# Interface mutations in a nanobody designed against a phosphotransferase EIIB protein

The binder covers a surface built from three segments of the target, a Bacillota protein containing a phosphotransferase system EIIB type 2/3 domain. These are a glycine-rich loop running into a helix, a loop bearing threonine and glutamine, and a largely hydrophobic stretch around a short helix. All structures and binding effects described here are computational predictions, with no experimental measurement behind them.

Target sequence: MAEGKLILCVCGGGINTSLNAKNKINEYLSEQGIHDVEVIHAMIGDINPYRGRPNMVVVWMTQIDPTFDAPGVQGMSFVIGSKKAKAQLCEQIVQKLNEVCGG

Starting nanobody (VHH, 120 residues): QVQLVESGGGMVQPGGSLRLSCAASGFTVSKSDMSWVRRAPGKGPEWVSYIFAYDGFTIYADSVKGRFTISRDNAKNTLYLQMNSLKPEDTALYYCARLDDGYGGLEIYWGQGTQVTVSS

Folding the sequences together gives this model.
Amino acid sequence: MAEGKLILCVCGGGINTSLNAKNKINEYLSEQGIHDVEVIHAMIGDINPYRGRPNMVVVWMTQIDPTFDAPGVQGMSFVIGSKKAKAQLCEQIVQKLNEVCGG
Amino acid sequence: QVQLVESGGGMVQPGGSLRLSCAASGFTVSKSDMSWVRRAPGKGPEWVSYIFAYDGFTIYADSVKGRFTISRDNAKNTLYLQMNSLKPEDTALYYCARLDDGYGGLEIYWGQGTQVTVSS
Repeated sequence: MAEGKLILCVCGGGINTSLNAKNKINEYLSEQGIHDVEVIHAMIGDINPYRGRPNMVVVWMTQIDPTFDAPGVQGMSFVIGSKKAKAQLCEQIVQKLNEVCGG
Repeated sequence: QVQLVESGGGMVQPGGSLRLSCAASGFTVSKSDMSWVRRAPGKGPEWVSYIFAYDGFTIYADSVKGRFTISRDNAKNTLYLQMNSLKPEDTALYYCARLDDGYGGLEIYWGQGTQVTVSS
């Protein structure tokens, strides 16, 4: 239960959409001076080890899986979206992460 | 050579319907992740709908959910967007997009776009 803050980016069909999301989120975190958050990417078939993990938000580059029992967002704006939409998505992700981690 | 040609746009009153088509060549639509993307005046791109190659699963932006339907016709190698209950906010240039996730990274192929104008 002493696990740090995590943002998990998940793709279904290929690896690069979740990698793209990871890179965009890391750019945002760096710009905001946030250094205590780990961002990783994975394919949908590799995410079971993270099921039930505390202090985590999932960025879905496919259909959101409500049974994963973690807050999630639809992340496709990172692939196709305006600069403003991507920034708003990053803000949403960080807000949700703070909520699950108690700030 | 990958080509995407959109058609079916036009001017329509609020509450109306249009069906957009995207004729594809140089690749197989059913084997590709495909998207409809729109660009409203003075705005950046906004994904509208997505259809996944593997399972044919579809997702929609919240702003169009329940009104728009993405589909494909594999025999014609064509992607469709059925747009119902159109609103002035749907006015945009609509693009068909193919997402190609390969060794060199994610590449996105775009068509020329078809204009949809929703106005009284």

Numbering is sequential along each chain and follows no antibody scheme. In the starting model, binder framework residues Val37, Trp47 and Trp110, together with Ile108 of CDR3, gather around target Ile80. Binder Trp47 also hydrogen-bonds to target Ser77, and binder Pro45 forms a backbone hydrogen bond with target Ser82. Each variant is made from, and compared with, the best design so far, called the reference.

## CDR3 and CDR2 near target Thr17 and Thr62

The first variant changes binder Leu106, a CDR3 residue resting on target Thr17 and Val79, to His. Its predicted association with the target is disfavored relative to the reference. His106 touches target Asn16 in place of the leucine's partners, and binder Asp101 loses its hydrogen bond to the Asn16 backbone. The rigid, flat ring may fit poorly against Thr17 and Val79.

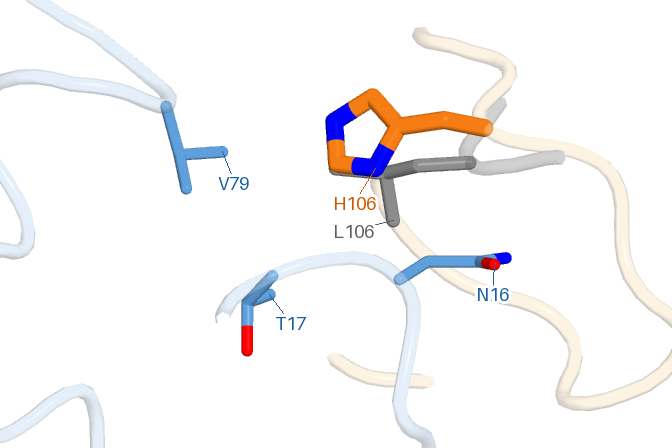
Binder Leu106 to His near target Asn16, Thr17 and Val79, with the old side chain in gray, the new one in orange and target residues in blue. Only one of the repeated predictions is pictured each time, with dashes for its possible hydrogen bonds; only those that persist from model to model count as bonds in the text.

In CDR2, binder Phe52, which lies against target Thr62, is changed to Gln. The mutation is predicted to leave a poorer binder than the reference. Gln52 hydrogen-bonds to Thr62, but a bond that competes with water probably does not repay the loss of aromatic packing.

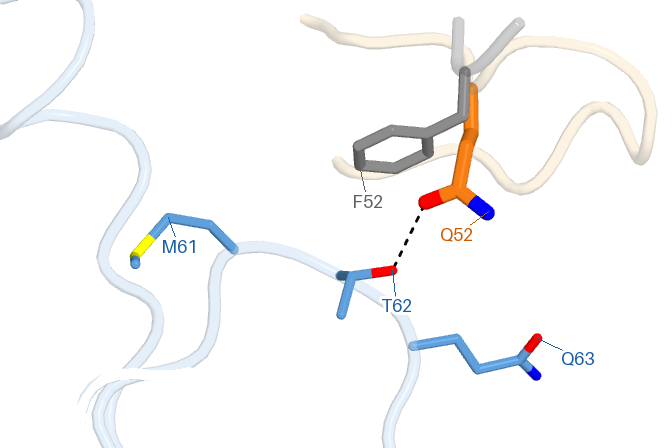
Binder Phe52 to Gln beside target Met61, Thr62 and Gln63.

Phe52 to Ala cuts the same binder side chain, the partner of target Thr62, down to a methyl group. Its effect is to reduce predicted binding sharply. The complex cannot be modelled reliably, so the importance of bulk at this position is an inference without new contacts to support it.

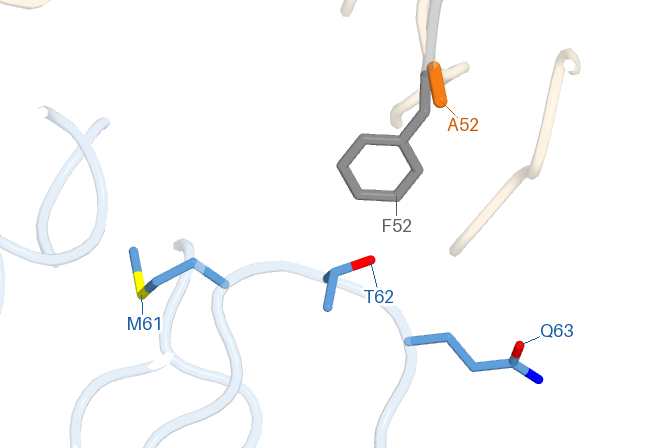
Binder Phe52 to Ala, laid onto the reference pose, with target Met61, Thr62 and Gln63.

## CDR1 and CDR3 along the glycine-rich loop and helix

Binder Asp33, in CDR1, has no persistent contact with the target and is changed to Met. Association is predicted to be favored over the reference, and Met33 is carried forward. The methionine grazes target Thr17 and Met76, while binder Tyr50 gains a hydrogen bond to the Met76 backbone and packing against target Ile80. Replacing a charge with a flexible nonpolar chain may help this region settle against the target.

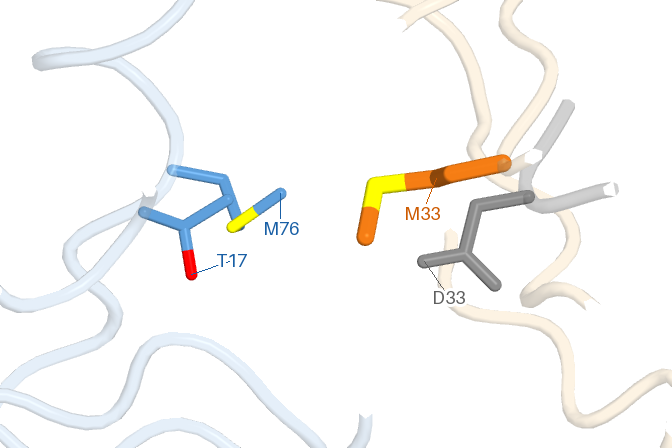
Binder Asp33 to Met near target Thr17 and Met76.

Binder Met33, in light contact with target Thr17 and Met76, is next changed to Glu. The result is predicted to be a far poorer binder than the reference. Glu33 finds no stable partner, the hydrogen bond from binder Trp47 to target Ser77 disappears, and binder Ile108 leaves target Ile80. Since glutamate is close to methionine in length, its charge is the likely problem.

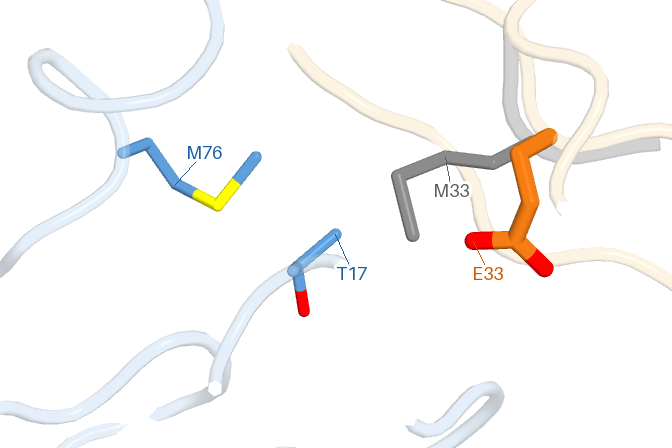
Binder Met33 to Glu near target Thr17 and Met76.

Binder Leu106, which now only brushes target Asn16, Thr17 and Val79, is changed to Ile. This boosts predicted binding, and the variant becomes the reference. Ile106 sits against target Ile15, Thr17, Asn20 and Val79. Binder Met33 and Leu99 also reach Ile15, and Leu99 meets target Ile80, although binder Asp101 gives up contacts with target Gly14 and Asn16. Branching nearer the backbone appears to suit this surface better than the shape of leucine does.

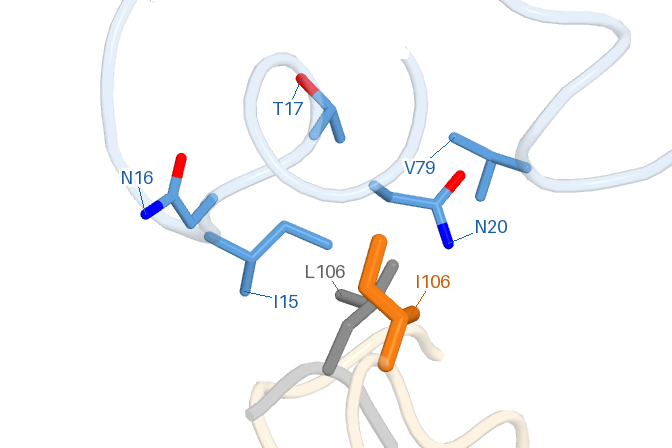
Binder Leu106 to Ile among target Ile15, Asn16, Thr17, Asn20 and Val79.

## CDR2 and CDR1 around target Met76 and Gln63

Binder Tyr50 is changed to Arg. This CDR2 tyrosine lies against target Met76 and Ile80 and hydrogen-bonds to the Met76 backbone. Computed association is strongly disfavored relative to the reference. No dependable binding arrangement emerges, though a charged group would plausibly be costly to bury beside these nonpolar residues.

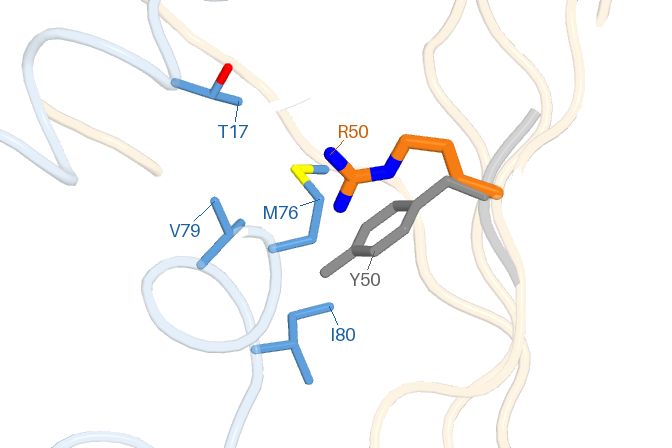
Binder Tyr50 to Arg, laid onto the reference pose, with target Thr17, Met76, Val79 and Ile80.

Binder Phe57, a CDR2 residue touching target Gln63, is changed to Leu. The mutation is predicted to make a better binder, and it joins Met33 and Ile106 in the reference. Leu57 touches the same glutamine, so the contacts do not explain the gain. They do suggest that an aromatic ring is unnecessary here.

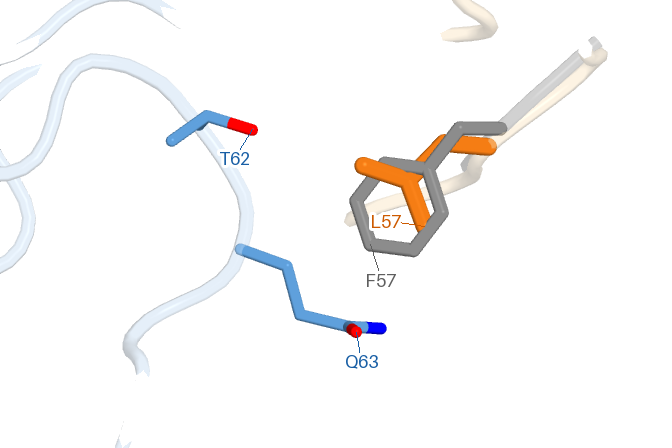
Binder Phe57 to Leu beside target Thr62 and Gln63.

Met33 to Asp restores the binder's starting residue where methionine now contacts target Ile15 and Thr17. The reversal reduces predicted binding. Asp33 still touches Ile15, but binder Tyr50 loses its hydrogen bond to target Met76 and its packing on target Ile80. These same interactions appeared with Met33, which supports the idea that position 33 acts partly through the tyrosine.

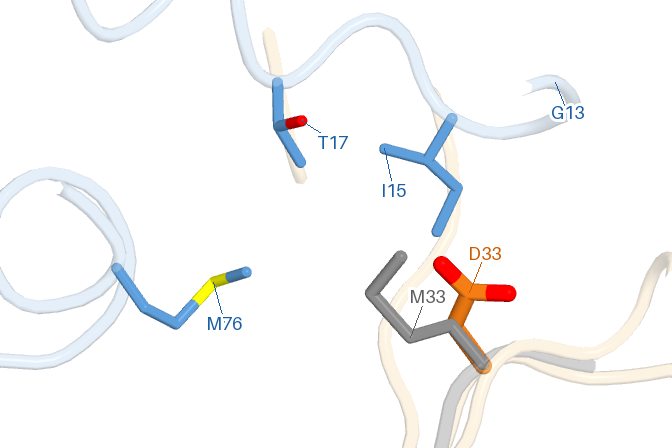
Binder Met33 to Asp near target Gly13, Ile15, Thr17 and Met76.

Tyr50 to Arg is now made in the binder containing Leu57, where the tyrosine still engages target Met76 and Ile80. Predicted association is again strongly disfavored. This time a complex can be modelled: Arg50 touches Met76 but has neither the backbone hydrogen bond nor the Ile80 contact, and binder Trp47 separates from target Ser77. The disturbance seems to spread into the framework.

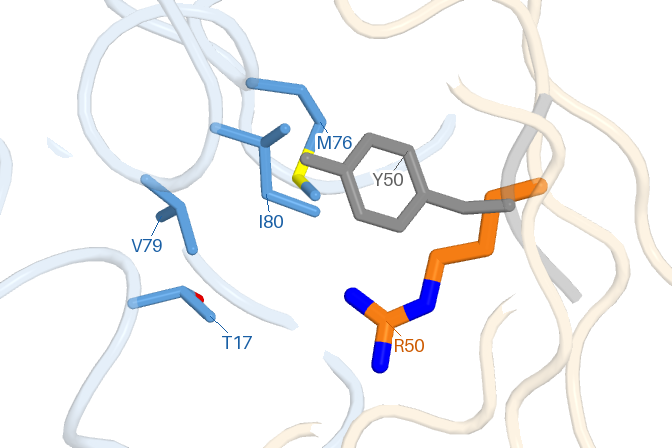
Binder Tyr50 to Arg beside target Thr17, Met76, Val79 and Ile80.

Phe52 to Val replaces the binder's ring on target Thr62 with a small branched side chain. Against the reference, this is predicted to give a poorer binder. Val52 only skims target Gly13, and binder Ile59 moves from target Gln63 and Met76 to Thr62. Nonpolar character alone appears insufficient without the reach of phenylalanine.

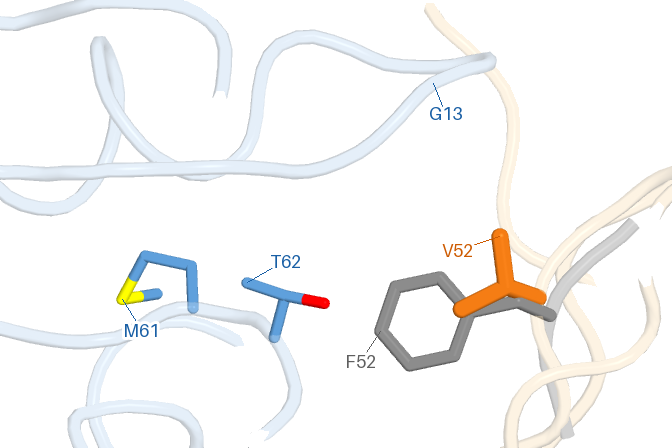
Binder Phe52 to Val near target Gly13, Met61 and Thr62.

## The CDR3 rim and the CDR2 face

Binder Asp100, a CDR3 residue in marginal contact with target Ile15, is changed to Met. This leaves predicted binding essentially as it was. Met100 makes the same faint contact, suggesting that the position is too peripheral for a nonpolar side chain to help.

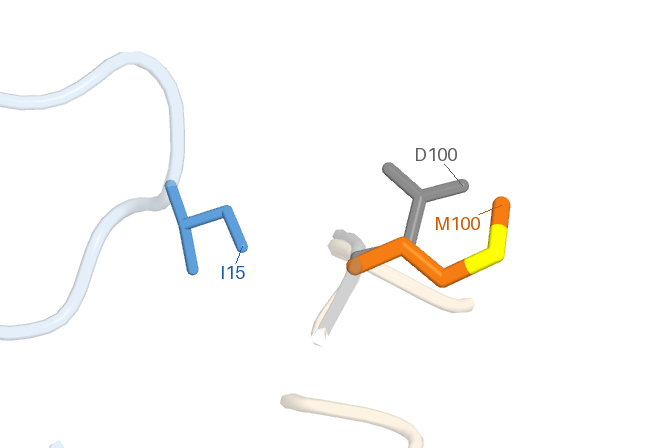
Binder Asp100 to Met near target Ile15.

Binder Tyr50, with its ring against target Met76 and Ile80, is changed to Pro. Modelled association is heavily disfavored relative to the reference, and the binder cannot be placed with confidence. Proline lacks the aromatic ring and the hydroxyl, and it may also distort the strand that carries this position.

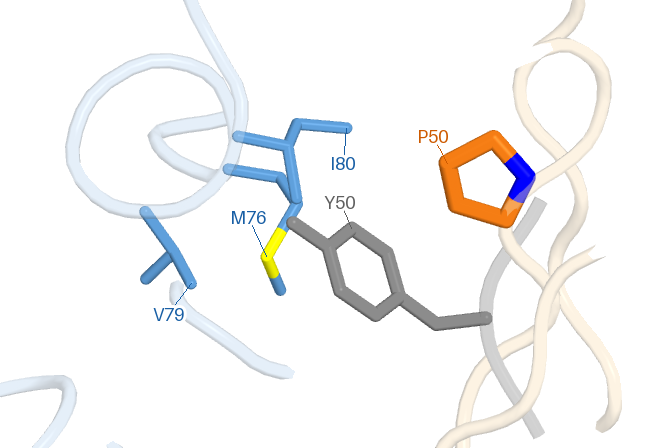
Binder Tyr50 to Pro, laid onto the reference pose, with target Met76, Val79 and Ile80.

Binder Gly102, in CDR3, has no lasting target contact in the reference and is changed to Ser. Binding is predicted to be about unchanged. Ser102 also stays clear of the target, which probably explains the tolerance. Binder Leu99 loses its contacts with target Ile15 and Ile80 at no evident cost.

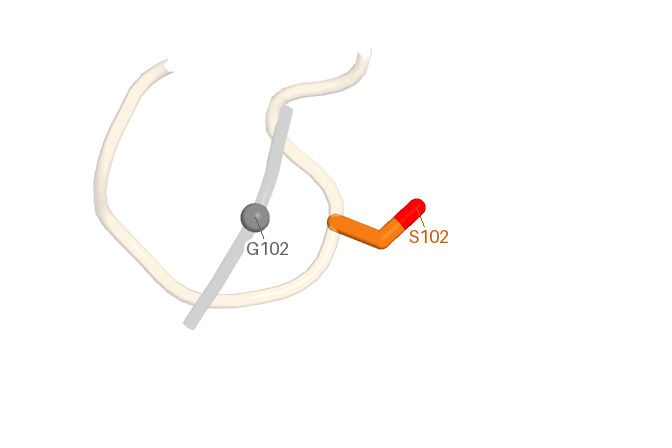
Close-up of binder Gly102 to Ser.

Tyr50 to Asn puts a short amide where the binder's tyrosine spans target Met76 and Ile80. The mutation greatly reduces predicted binding. Asn50 scarcely reaches Met76 and makes no hydrogen bond to it, and binder Trp47 loses target Ser77. New contacts from binder Asp101 to target Gly14 and Asn16 do not compensate. A polar group seems to need the tyrosine's length and packing surface to be useful here.

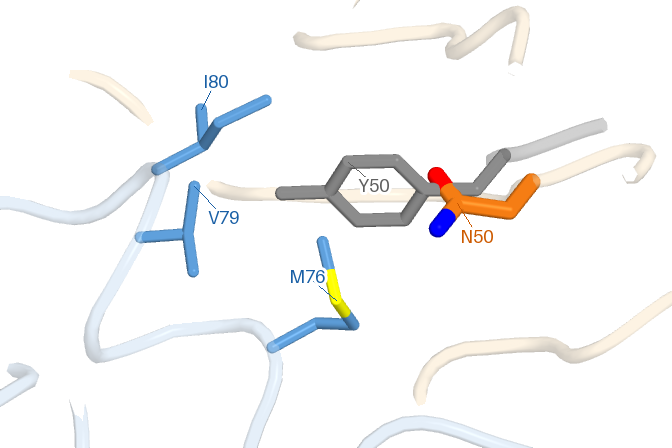
Binder Tyr50 to Asn beside target Met76, Val79 and Ile80.

Binder Phe52, resting on target Thr62, is changed to Pro. Association is predicted to be much less favorable than for the reference. Pro52 holds no steady contact, binder Met33 loses target Ile15, and binder Trp47 loses target Ser77. As with alanine, lost bulk is a likely cause, perhaps compounded by a constrained backbone.

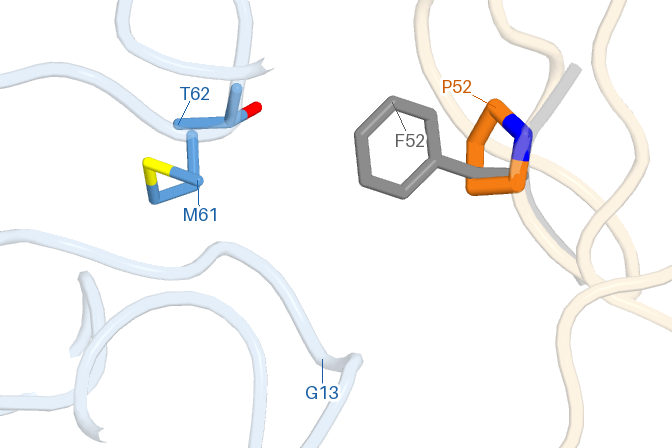
Binder Phe52 to Pro near target Gly13, Met61 and Thr62.

Binder Ile59, a CDR2 residue bridging target Gln63 and Met76, is changed to Asp. The variant is predicted to be a far poorer binder than the reference. Its placement is too uncertain to assign contacts, but exchanging nonpolar packing for a carboxylate beside Met76 is a plausible penalty.

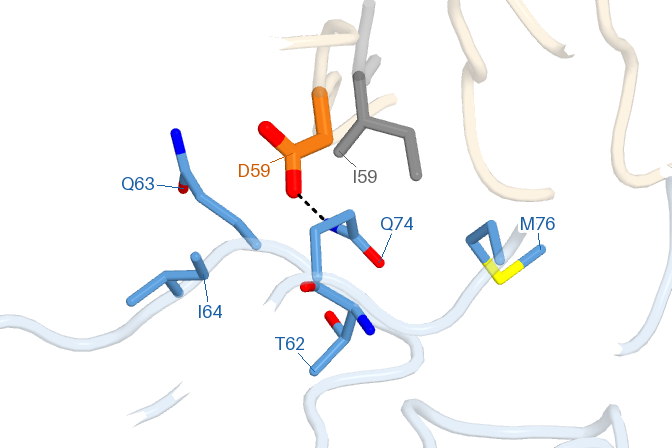
Binder Ile59 to Asp, laid onto the reference pose, with target Thr62, Gln63, Ile64, Gln74 and Met76.

Asp100 to Glu lengthens the acidic binder side chain that grazes target Ile15. Predicted binding stays much as it was. Glu100 likewise only grazes Ile15, consistent with a rim position that is insensitive to modest changes in length.

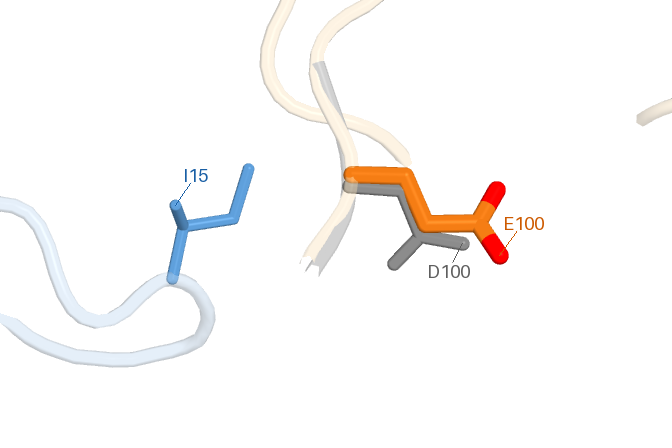
Binder Asp100 to Glu near target Ile15.

Binder Ile106, which contacts target Ile15, Thr17, Asn20 and Val79, is changed to Gln. Predicted association is on par with the reference, which keeps Ile106. Gln106 loses Ile15 but retains Thr17 and Val79 and hydrogen-bonds to Asn20. That bond may offset the lost packing on this partly polar surface.

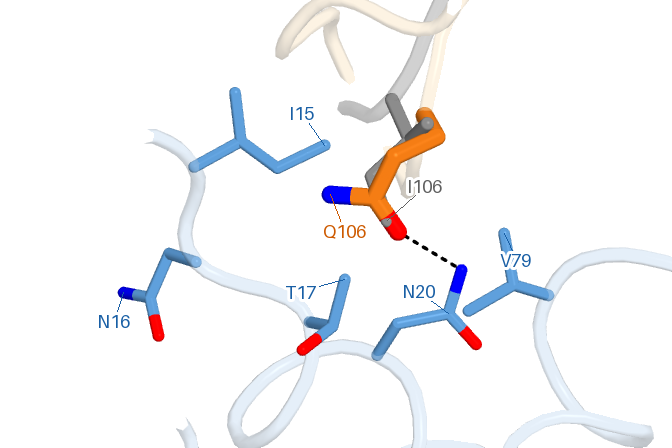
Binder Ile106 to Gln among target Ile15, Asn16, Thr17, Asn20 and Val79.

## The interface as a whole

The best design combines Asp33 to Met, Phe57 to Leu and Leu106 to Ile. It is predicted to bind far better than the starting nanobody, and its interface is modelled with confidence.

Final sequence: QVQLVESGGGMVQPGGSLRLSCAASGFTVSKSMMSWVRRAPGKGPEWVSYIFAYDGLTIYADSVKGRFTISRDNAKNTLYLQMNSLKPEDTALYYCARLDDGYGGIEIYWGQGTQVTVSS

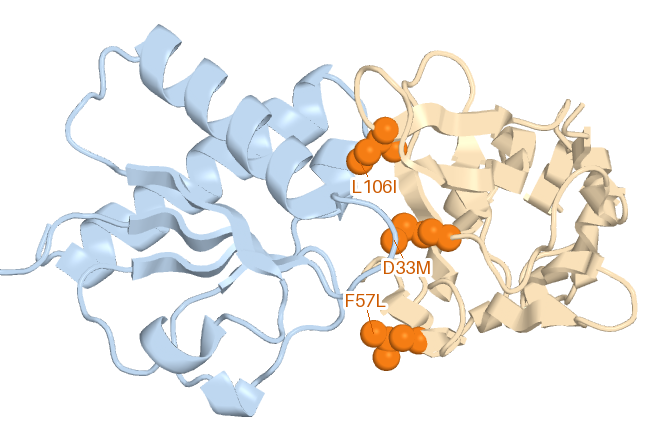
The final complex, with the target in pale blue, the binder in pale orange and the mutated side chains Met33, Leu57 and Ile106 as orange spheres.

The predictions favor a binder that covers target Met76 and Ile80 with nonpolar side chains. Binder Tyr50 is central, combining packing on both with a hydrogen bond to the target backbone, while Ile59 links Met76 to target Gln63. Binder Val37, Pro45, Trp47, Ile108 and Trp110 complete this side of the interface, although none is tested by mutation.

Opposite target Thr62 and Gln63, the models prefer a large aromatic residue at binder position 52 and leucine over phenylalanine at 57. Near target Ile15 and Thr17, they prefer uncharged methionine at 33. Position 106 does best with a side chain that fits against target Thr17 and Val79 and also reaches Asn20, as both isoleucine and glutamine do. Positions 100 and 102 tolerate the mutations tried without benefit.

The predictions argue against acidic residues at binder positions 33 and 59, histidine at 106, smaller side chains or proline at 52, and replacing Tyr50 with arginine, asparagine or proline.